User: The target is the iron-sulfur cluster repair di-iron protein from Comamonadaceae.

Target sequence: MNARLPTTQAETFVPGSDPAALIDHILERYHAVHRTQLPELIRMARRVEAVHREHPQVPAGLADVLDAMEQDLLVHMQKEEAILFPLLKAGGNPFVGQPISMMRAEHIEHGATLDRLAGLTNNATPPQGACNTWRALYAGIAQLSEDLAHHIHLENNVLFAQFEAPQVVAKSTPSHSPCCGSCGG

Starting minibinder: VNYLKKILAGYSKSELKEIAEEFEEYMEKMLKEDKLNKRSTKGKKKKIKKMEEFLKEFREVVKELLQ

Co-folded model of the target and the binder:
Amino acid sequence: MNARLPTTQAETFVPGSDPAALIDHILERYHAVHRTQLPELIRMARRVEAVHREHPQVPAGLADVLDAMEQDLLVHMQKEEAILFPLLKAGGNPFVGQPISMMRAEHIEHGATLDRLAGLTNNATPPQGACNTWRALYAGIAQLSEDLAHHIHLENNVLFAQFEAPQVVAKSTPSHSPCCGSCGG
Amino acid sequence: VNYLKKILAGYSKSELKEIAEEFEEYMEKMLKEDKLNKRSTKGKKKKIKKMEEFLKEFREVVKELLQ
């Protein structure tokens, strides 16, 4: 989460921030980073599941969840990188809300997967006596979860919001923001 | 339904042609990426079908307005 707290900063990206600079930040800090995070986590999860399969707290199924997450996230990022982000850098168009809505829906699914990871790993809390690989795996999952939450926040609330019609206003307000009583509608 | 037609009717024919061509191209590319995804679940298939239906409706409205 971009801490509503003012100080990160990374770059204090706020609504109105230059979309091209924000997109470049997202690509470098999140899209590129996720591509290196997920293969390593999958490898470690498969090893932990194989080596510790008799352990009562083994995160059974974790590698398969991470693998599915990687496949979904790669397609998601490819659509943003190849299609949506170039459109936004060019200033958008009147119907850009449609692809944005698709990305927002996928972000909800990514969040659900993070919840599933938390369930499988007891909130990334390794069991007592866990080996170094198990501890590194859970630390990496915690880092991925934090990174992806911040990534989604920047896209949803800072980048995409700049290109959407005023959703609060559009639903009925044009005819309701009646002027002083006589604008005829 | 009527909202899409109302919005699109606000453009001149030359503007509509440009905007629709650009938008259809984006949506076709996004649909293509979704169809190439190795993970094909029932939920993903439903989303693809809904997007195809929307694009079909969009094209029909554009065709009508350009006639």

Every structure and binding effect discussed here is computed rather than measured.

In the first round, how does Y11L+D34F+F54Q change predicted binding?

Advisor: It erodes predicted binding severely. In the parent, binder Y11 rests against target P94 and F95, binder D34 forms a salt bridge with target K79, and binder F54 meets target Q98. The variant gives up two aromatic rings and that charge pair, and has no reliable placement on the target. Any of the three could be responsible, so the parent stays.

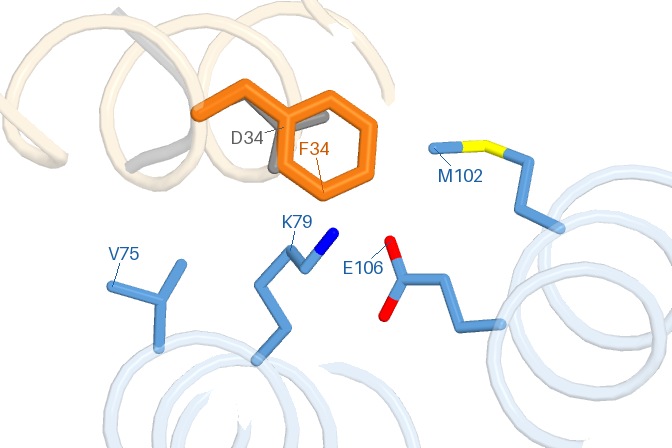
D34F laid onto the parent's pose near target V75, K79, M102 and E106, with the old side chain gray, the new one orange and target residues blue. These views use one predicted model apiece and draw its polar contacts as dashes; the text follows the consensus of the predictions, so the two can differ.

User: Would K29L+R39Q be expected to strengthen the binder's grip?

Advisor: No, the predicted grip is far weaker, with no dependable binding pose. Binder K29 on helix 2 lies against target I83. Binder R39, in a loop, contacts target A68 and Q71 and forms a salt bridge with D72. Glutamine cannot supply that positive charge, a plausible cost, though K29L may contribute.

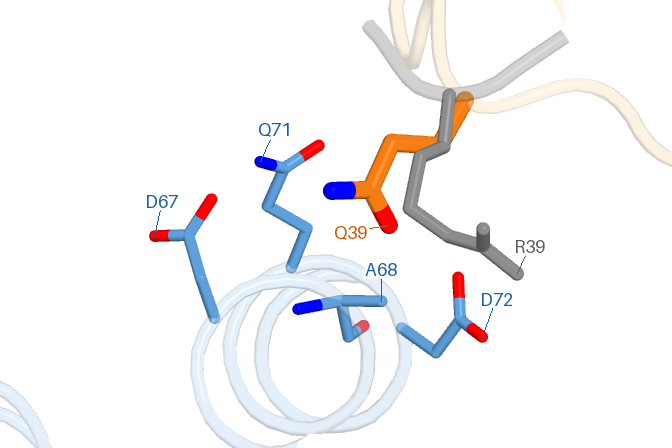
R39Q laid onto the parent's pose near target D67, A68, Q71 and D72.

User: True or false: F23I would outperform the parent in predicted binding.

Advisor: False, it is predicted to underperform badly. Binder F23 on helix 2 sits against target F95 and Q98, and with isoleucine the complex becomes uncertain. This mutation stands alone, so it suggests that hydrophobicity is not enough here and that the flat ring's shape matters.

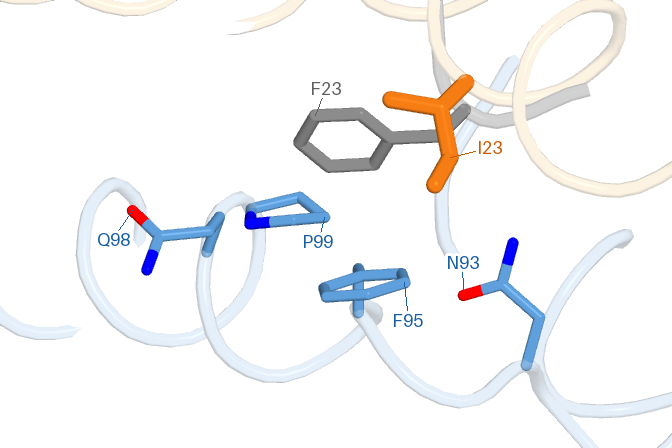
F23I laid onto the parent's pose near target N93, F95, Q98 and P99.

User: Summarise the predicted binding consequence of K29V+K47E.

Advisor: Greatly reduced predicted binding, and no trustworthy pose. Valine shortens the side chain that meets target I83. Binder K47 on helix 3 only grazes target E109, but glutamate there would bring two negative charges together. Repulsion is a reasonable guess, although the mutations are not separated.

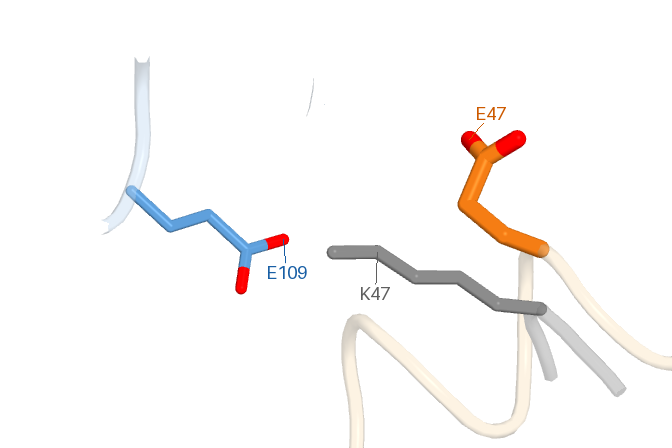
K47E laid onto the parent's pose near target E109.

User: What does E33K+R39S+F54Y do to modelled binding?

Advisor: It erodes it heavily, leaving the binder's position unresolved. Binder E33 lies against target K79, so lysine would set like charges side by side. Serine at binder 39 cannot keep the salt bridge to target D72, and tyrosine at binder 54 adds a hydroxyl near target Q98. The charge changes are plausible culprits, but neither is isolated.

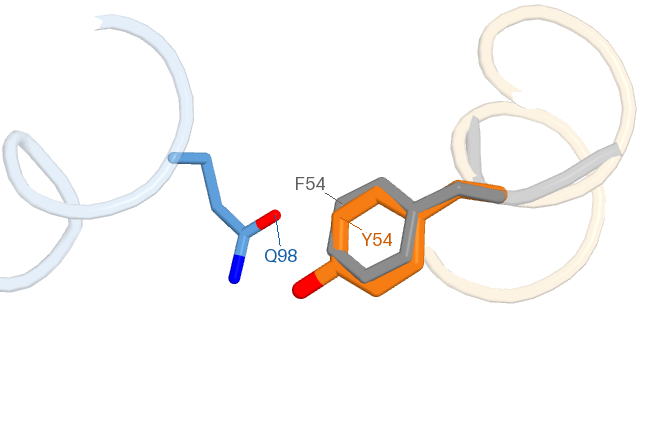
F54Y laid onto the parent's pose near target Q98.

User: Would F23Y tighten the predicted hold on the target?

Advisor: No, the predicted hold is much weaker, and no convincing pose emerges. Tyrosine keeps the ring that meets target F95 and Q98 and adds only a hydroxyl. Together with F23I, this suggests a closely fitted site that tolerates neither a different shape nor a polar tip.

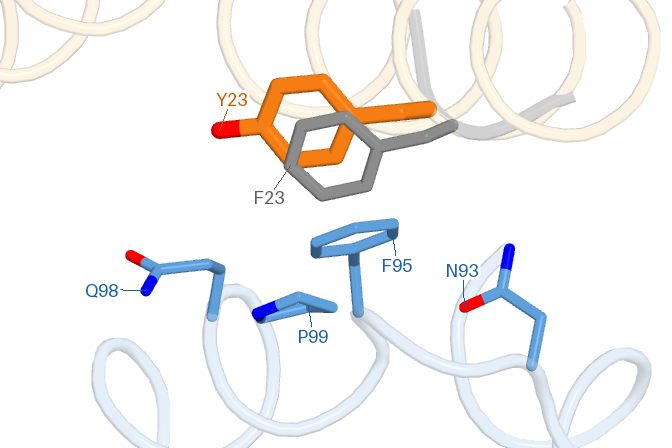
F23Y laid onto the parent's pose near target N93, F95, Q98 and P99.

User: True or false: I19L+M30F+D34L would beat the parent in the predictions.

Advisor: False, it is predicted to fall far behind, without a settled pose. Binder I19 contacts target P94 and F95, while binder M30 nestles among target K79, I83, P99, M102 and M103. A rigid ring may fit there less well than flexible methionine. D34L also removes the salt bridge to target K79, so blame cannot be assigned.

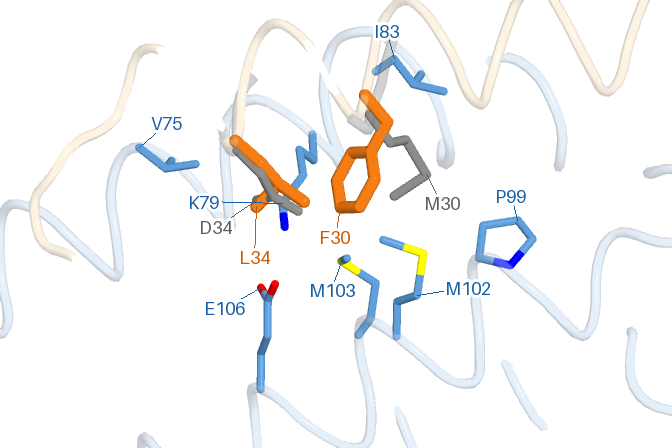
M30F and D34L laid onto the parent's pose near target V75, K79, I83, P99, M102, M103 and E106.

User: Sum up the expected effect of K47R on binding.

Advisor: Enhanced predicted binding. Where lysine merely brushed target E109, arginine forms a salt bridge with it and lies against target A105. Its longer reach and broad charged tip probably suit this acidic spot. Elsewhere, binder Y26 gains a hydrogen bond to the backbone of target V96, and binder K44 loses its salt bridge to target D72. This variant becomes the parent.

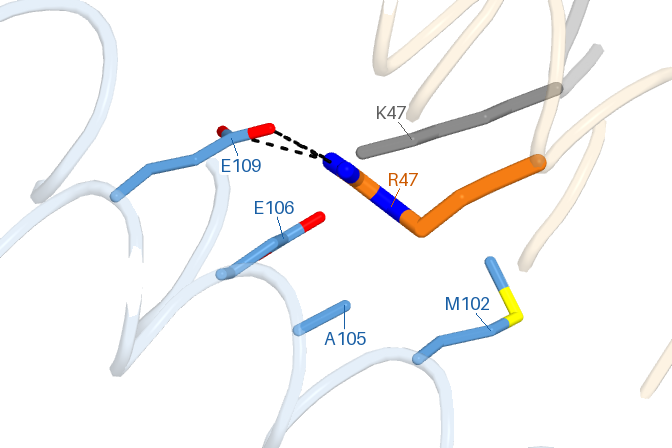
K47R with target M102, A105, E106 and E109.

User: How does I19T+M30T change predicted binding?

Advisor: It erodes it sharply, and the binder has no clear docking position. Both mutations put a small polar side chain against largely nonpolar target surface: P94 and F95 for binder 19, and the patch around I83, P99, M102 and M103 for binder 30. Lost hydrophobic contact is a likely cause, though each position's share is unknown.

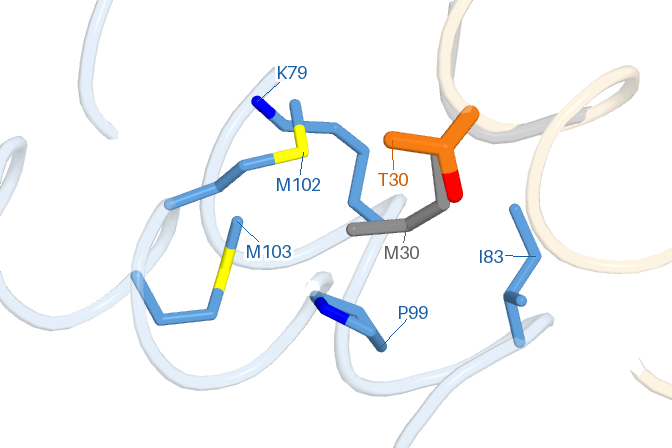
M30T laid onto the parent's pose near target K79, I83, P99, M102 and M103.

User: Would K29R+K38P strengthen the modelled grip?

Advisor: Yes, it strengthens predicted binding. Binder R29 keeps lysine's contact with target I83 and adds a hydrogen bond to the backbone of target A82. Binder 38 has no lasting target contact before or after, though proline may stiffen its loop. Either could explain the gain, and both carry forward in the new parent.

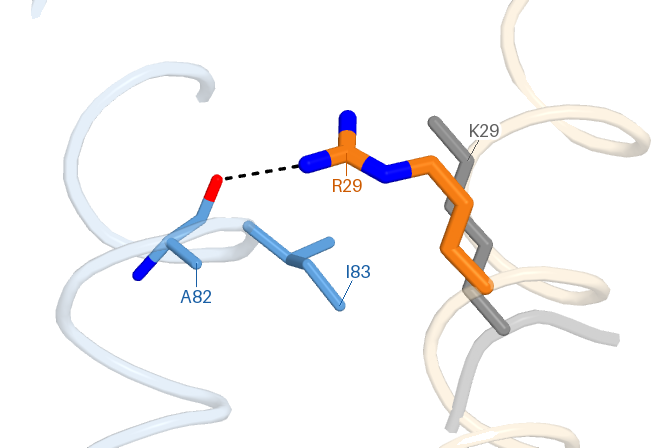
K29R with target A82 and I83.

User: True or false: L8M+F23G+M30L is expected to bind better than the parent.

Advisor: False, it is expected to bind far worse. The pose shifts, and binder 8 on helix 1 loses target F95. Glycine at binder 23 gives up target F95 and Q98 and only skims A82. Leucine at binder 30 meets target Q78 instead of methionine's broad patch. Removing the ring fits the earlier losses at 23, but all three may contribute.

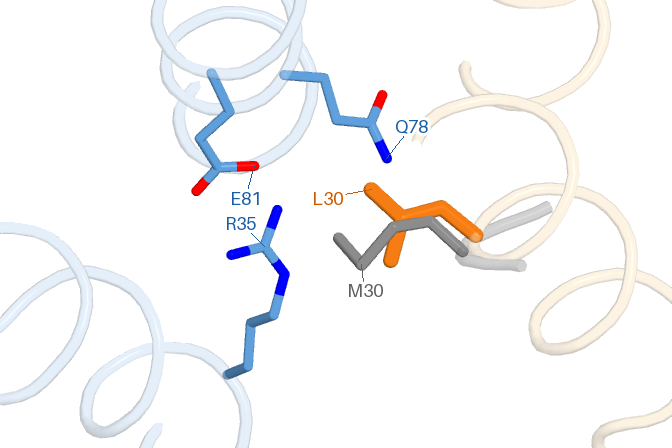
M30L, with the old binder laid onto the new pose, near target R35, Q78 and E81.

User: Summarise the predicted result of F23A+R29F+F58Y.

Advisor: Much reduced predicted binding. Binder A23 loses target F95 and Q98 and scarcely reaches N93. Binder F29 touches target A82 and I83 but has no hydrogen bond, while binder 58 meets target F95 with either ring. Binder R47 gains target M102, but binder M27 loses target P99 and binder M30 loses target I83. The central packing seems to loosen, perhaps through F23A.

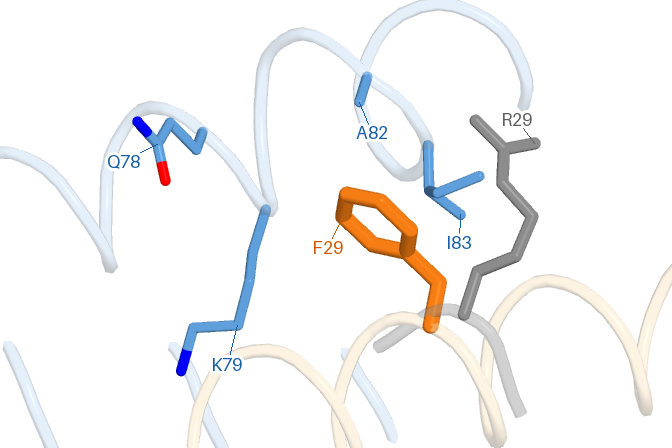
R29F with target Q78, K79, A82 and I83.

User: Explain briefly how K44Y changes predicted binding.

Advisor: It erodes it greatly, and no reliable pose remains. In this parent, binder K44 on helix 3 makes only slight contact with target E106, which does not explain so large a loss. Its positive charge may matter near target E106 and D72, its earlier partner, or the ring may be too bulky.

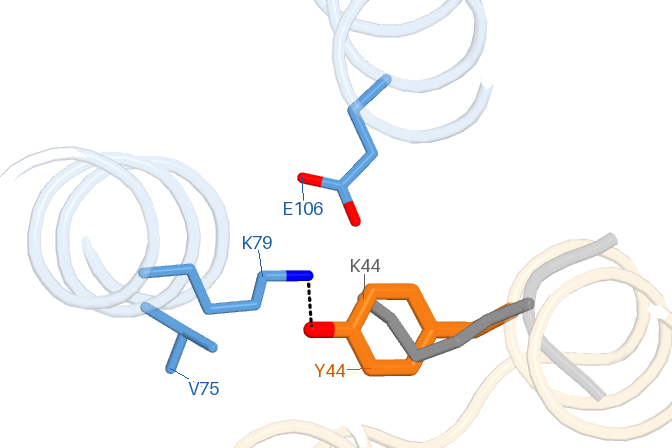
K44Y with target V75, K79 and E106.

User: Would F23A+R39P give a stronger predicted grip?

Advisor: No, a far weaker one, with the binder's placement in doubt. Alanine removes the ring against target F95 and Q98. Proline removes the salt bridge to target D72 and constrains the binder's loop. Contacts at both ends of the interface are affected, and either loss might suffice.

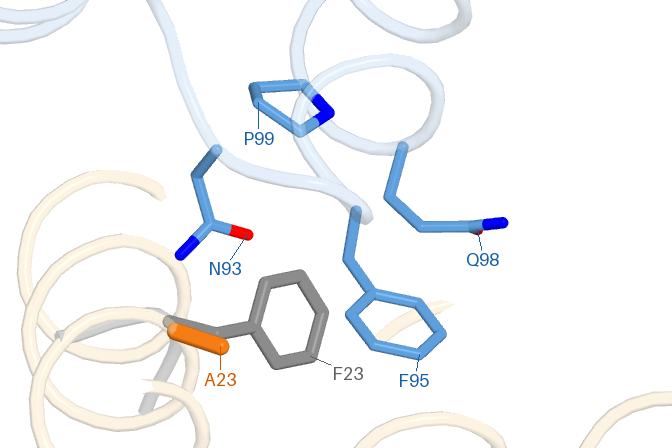
F23A laid onto the parent's pose near target N93, F95, Q98 and P99.

User: True or false: Y3E+I19H+Y26V would outperform the parent in modelled binding.

Advisor: True, it is predicted to outperform it. Binder 3 has no stable target contact either way. Binder H19 keeps target P94 and F95 and adds a hydrogen bond to N93 involving backbone. Binder V26 gives up tyrosine's hydrogen bonds to target N93 and the F95 and V96 backbone, but retains L87 and P99 and picks up I83.

Binder Y11, F23 and M27 gain target F95, P99 and M102 respectively, while binder L4 loses target F95. A smaller side chain at 26 may let helix 2 sit more snugly, but no mutation is isolated. All three enter the new parent.

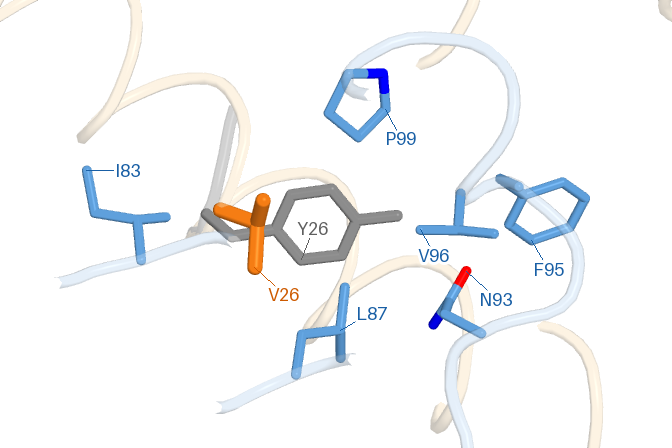
Y26V with target I83, L87, N93, F95, V96 and P99.

User: Summarise what R29Q means for predicted binding.

Advisor: Essentially unaltered predicted binding. Glutamine keeps the contact with target I83 but loses the hydrogen bond to the backbone of target A82. That bond and the positive charge therefore seem dispensable in this parent, which cautions against crediting them for the K29R+K38P gain. The parent keeps R29.

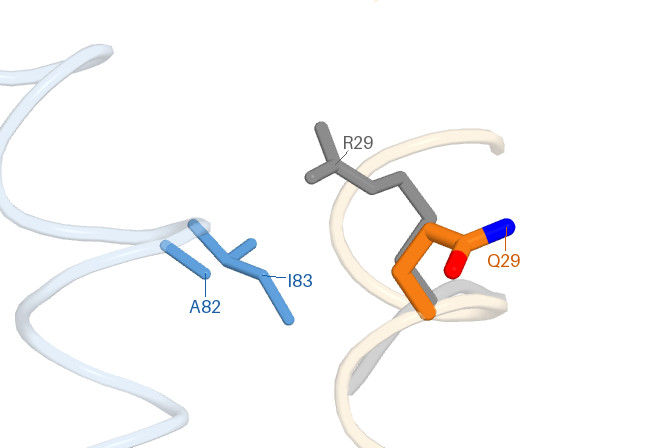
R29Q with target A82 and I83.

User: How does D34P+R47K+F58L affect computed binding?

Advisor: It erodes it drastically, leaving no credible pose. Proline removes binder D34's salt bridge to target K79 and may distort helix 2. R47K undoes the mutation that helped beside target A105 and E109, and F58L takes a ring away from target F95. Their separate effects are unknown, and the parent stays.

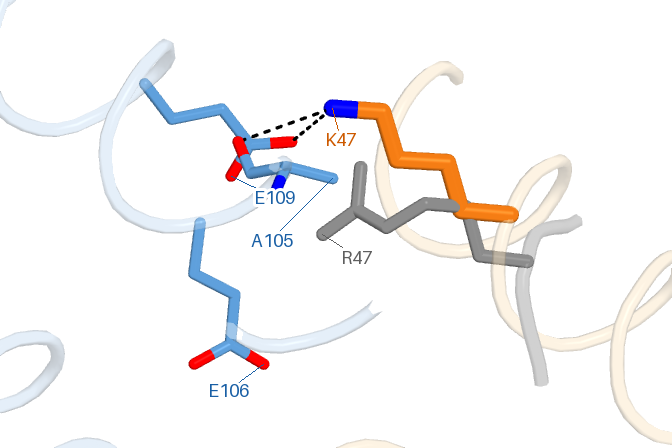
R47K with target A105, E106 and E109.

User: Which design comes out best, and what does this target want from a binder?

Advisor: The best carries Y3E+I19H+Y26V+K29R+K38P+K47R. It is predicted to bind far better than the starting design, and its modelled interface is confident.

Final sequence: VNELKKILAGYSKSELKEHAEEFEEVMERMLKEDKLNPRSTKGKKKRIKKMEEFLKEFREVVKELLQ

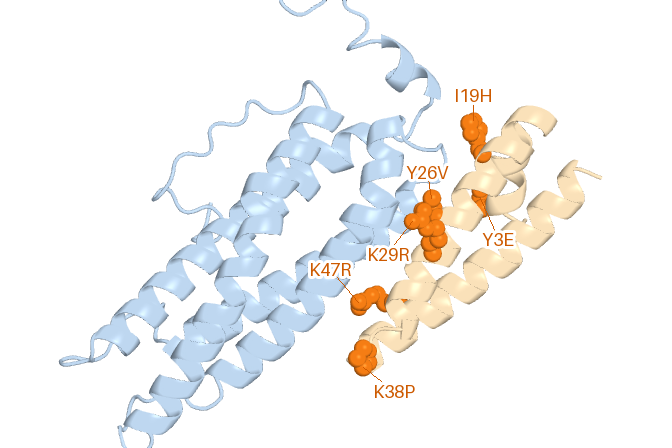
The whole final complex, with the target pale blue, the binder pale orange and side chains that differ from the start as orange spheres.

The predictions favor a hydrophobic core on binder helix 2. F23 belongs against target F95, Q98 and P99, and even isoleucine or tyrosine is a costly substitute. Compact V26 and flexible M27 and M30 cover the patch formed by target I83, L87, P99, M102 and M103. Binder L8, Y11, H19 and F58 gather around target F95, and binder M51 and F54 meet target Q98.

Around that core, the predictions favor complementary charges: binder D34 with target K79, binder R39 and K44 with target D72, and binder R47 with target E109. Arginine at 47 is the only gain traced to a single mutation. Binder 29 accepts arginine or glutamine, both long and polar, beside target I83.

They argue against replacing F23, putting tyrosine at 44, or bringing like charges together. Every variant that changes M30, D34 or R39 also fares much worse, so these look worth keeping, although none of them is ever changed alone.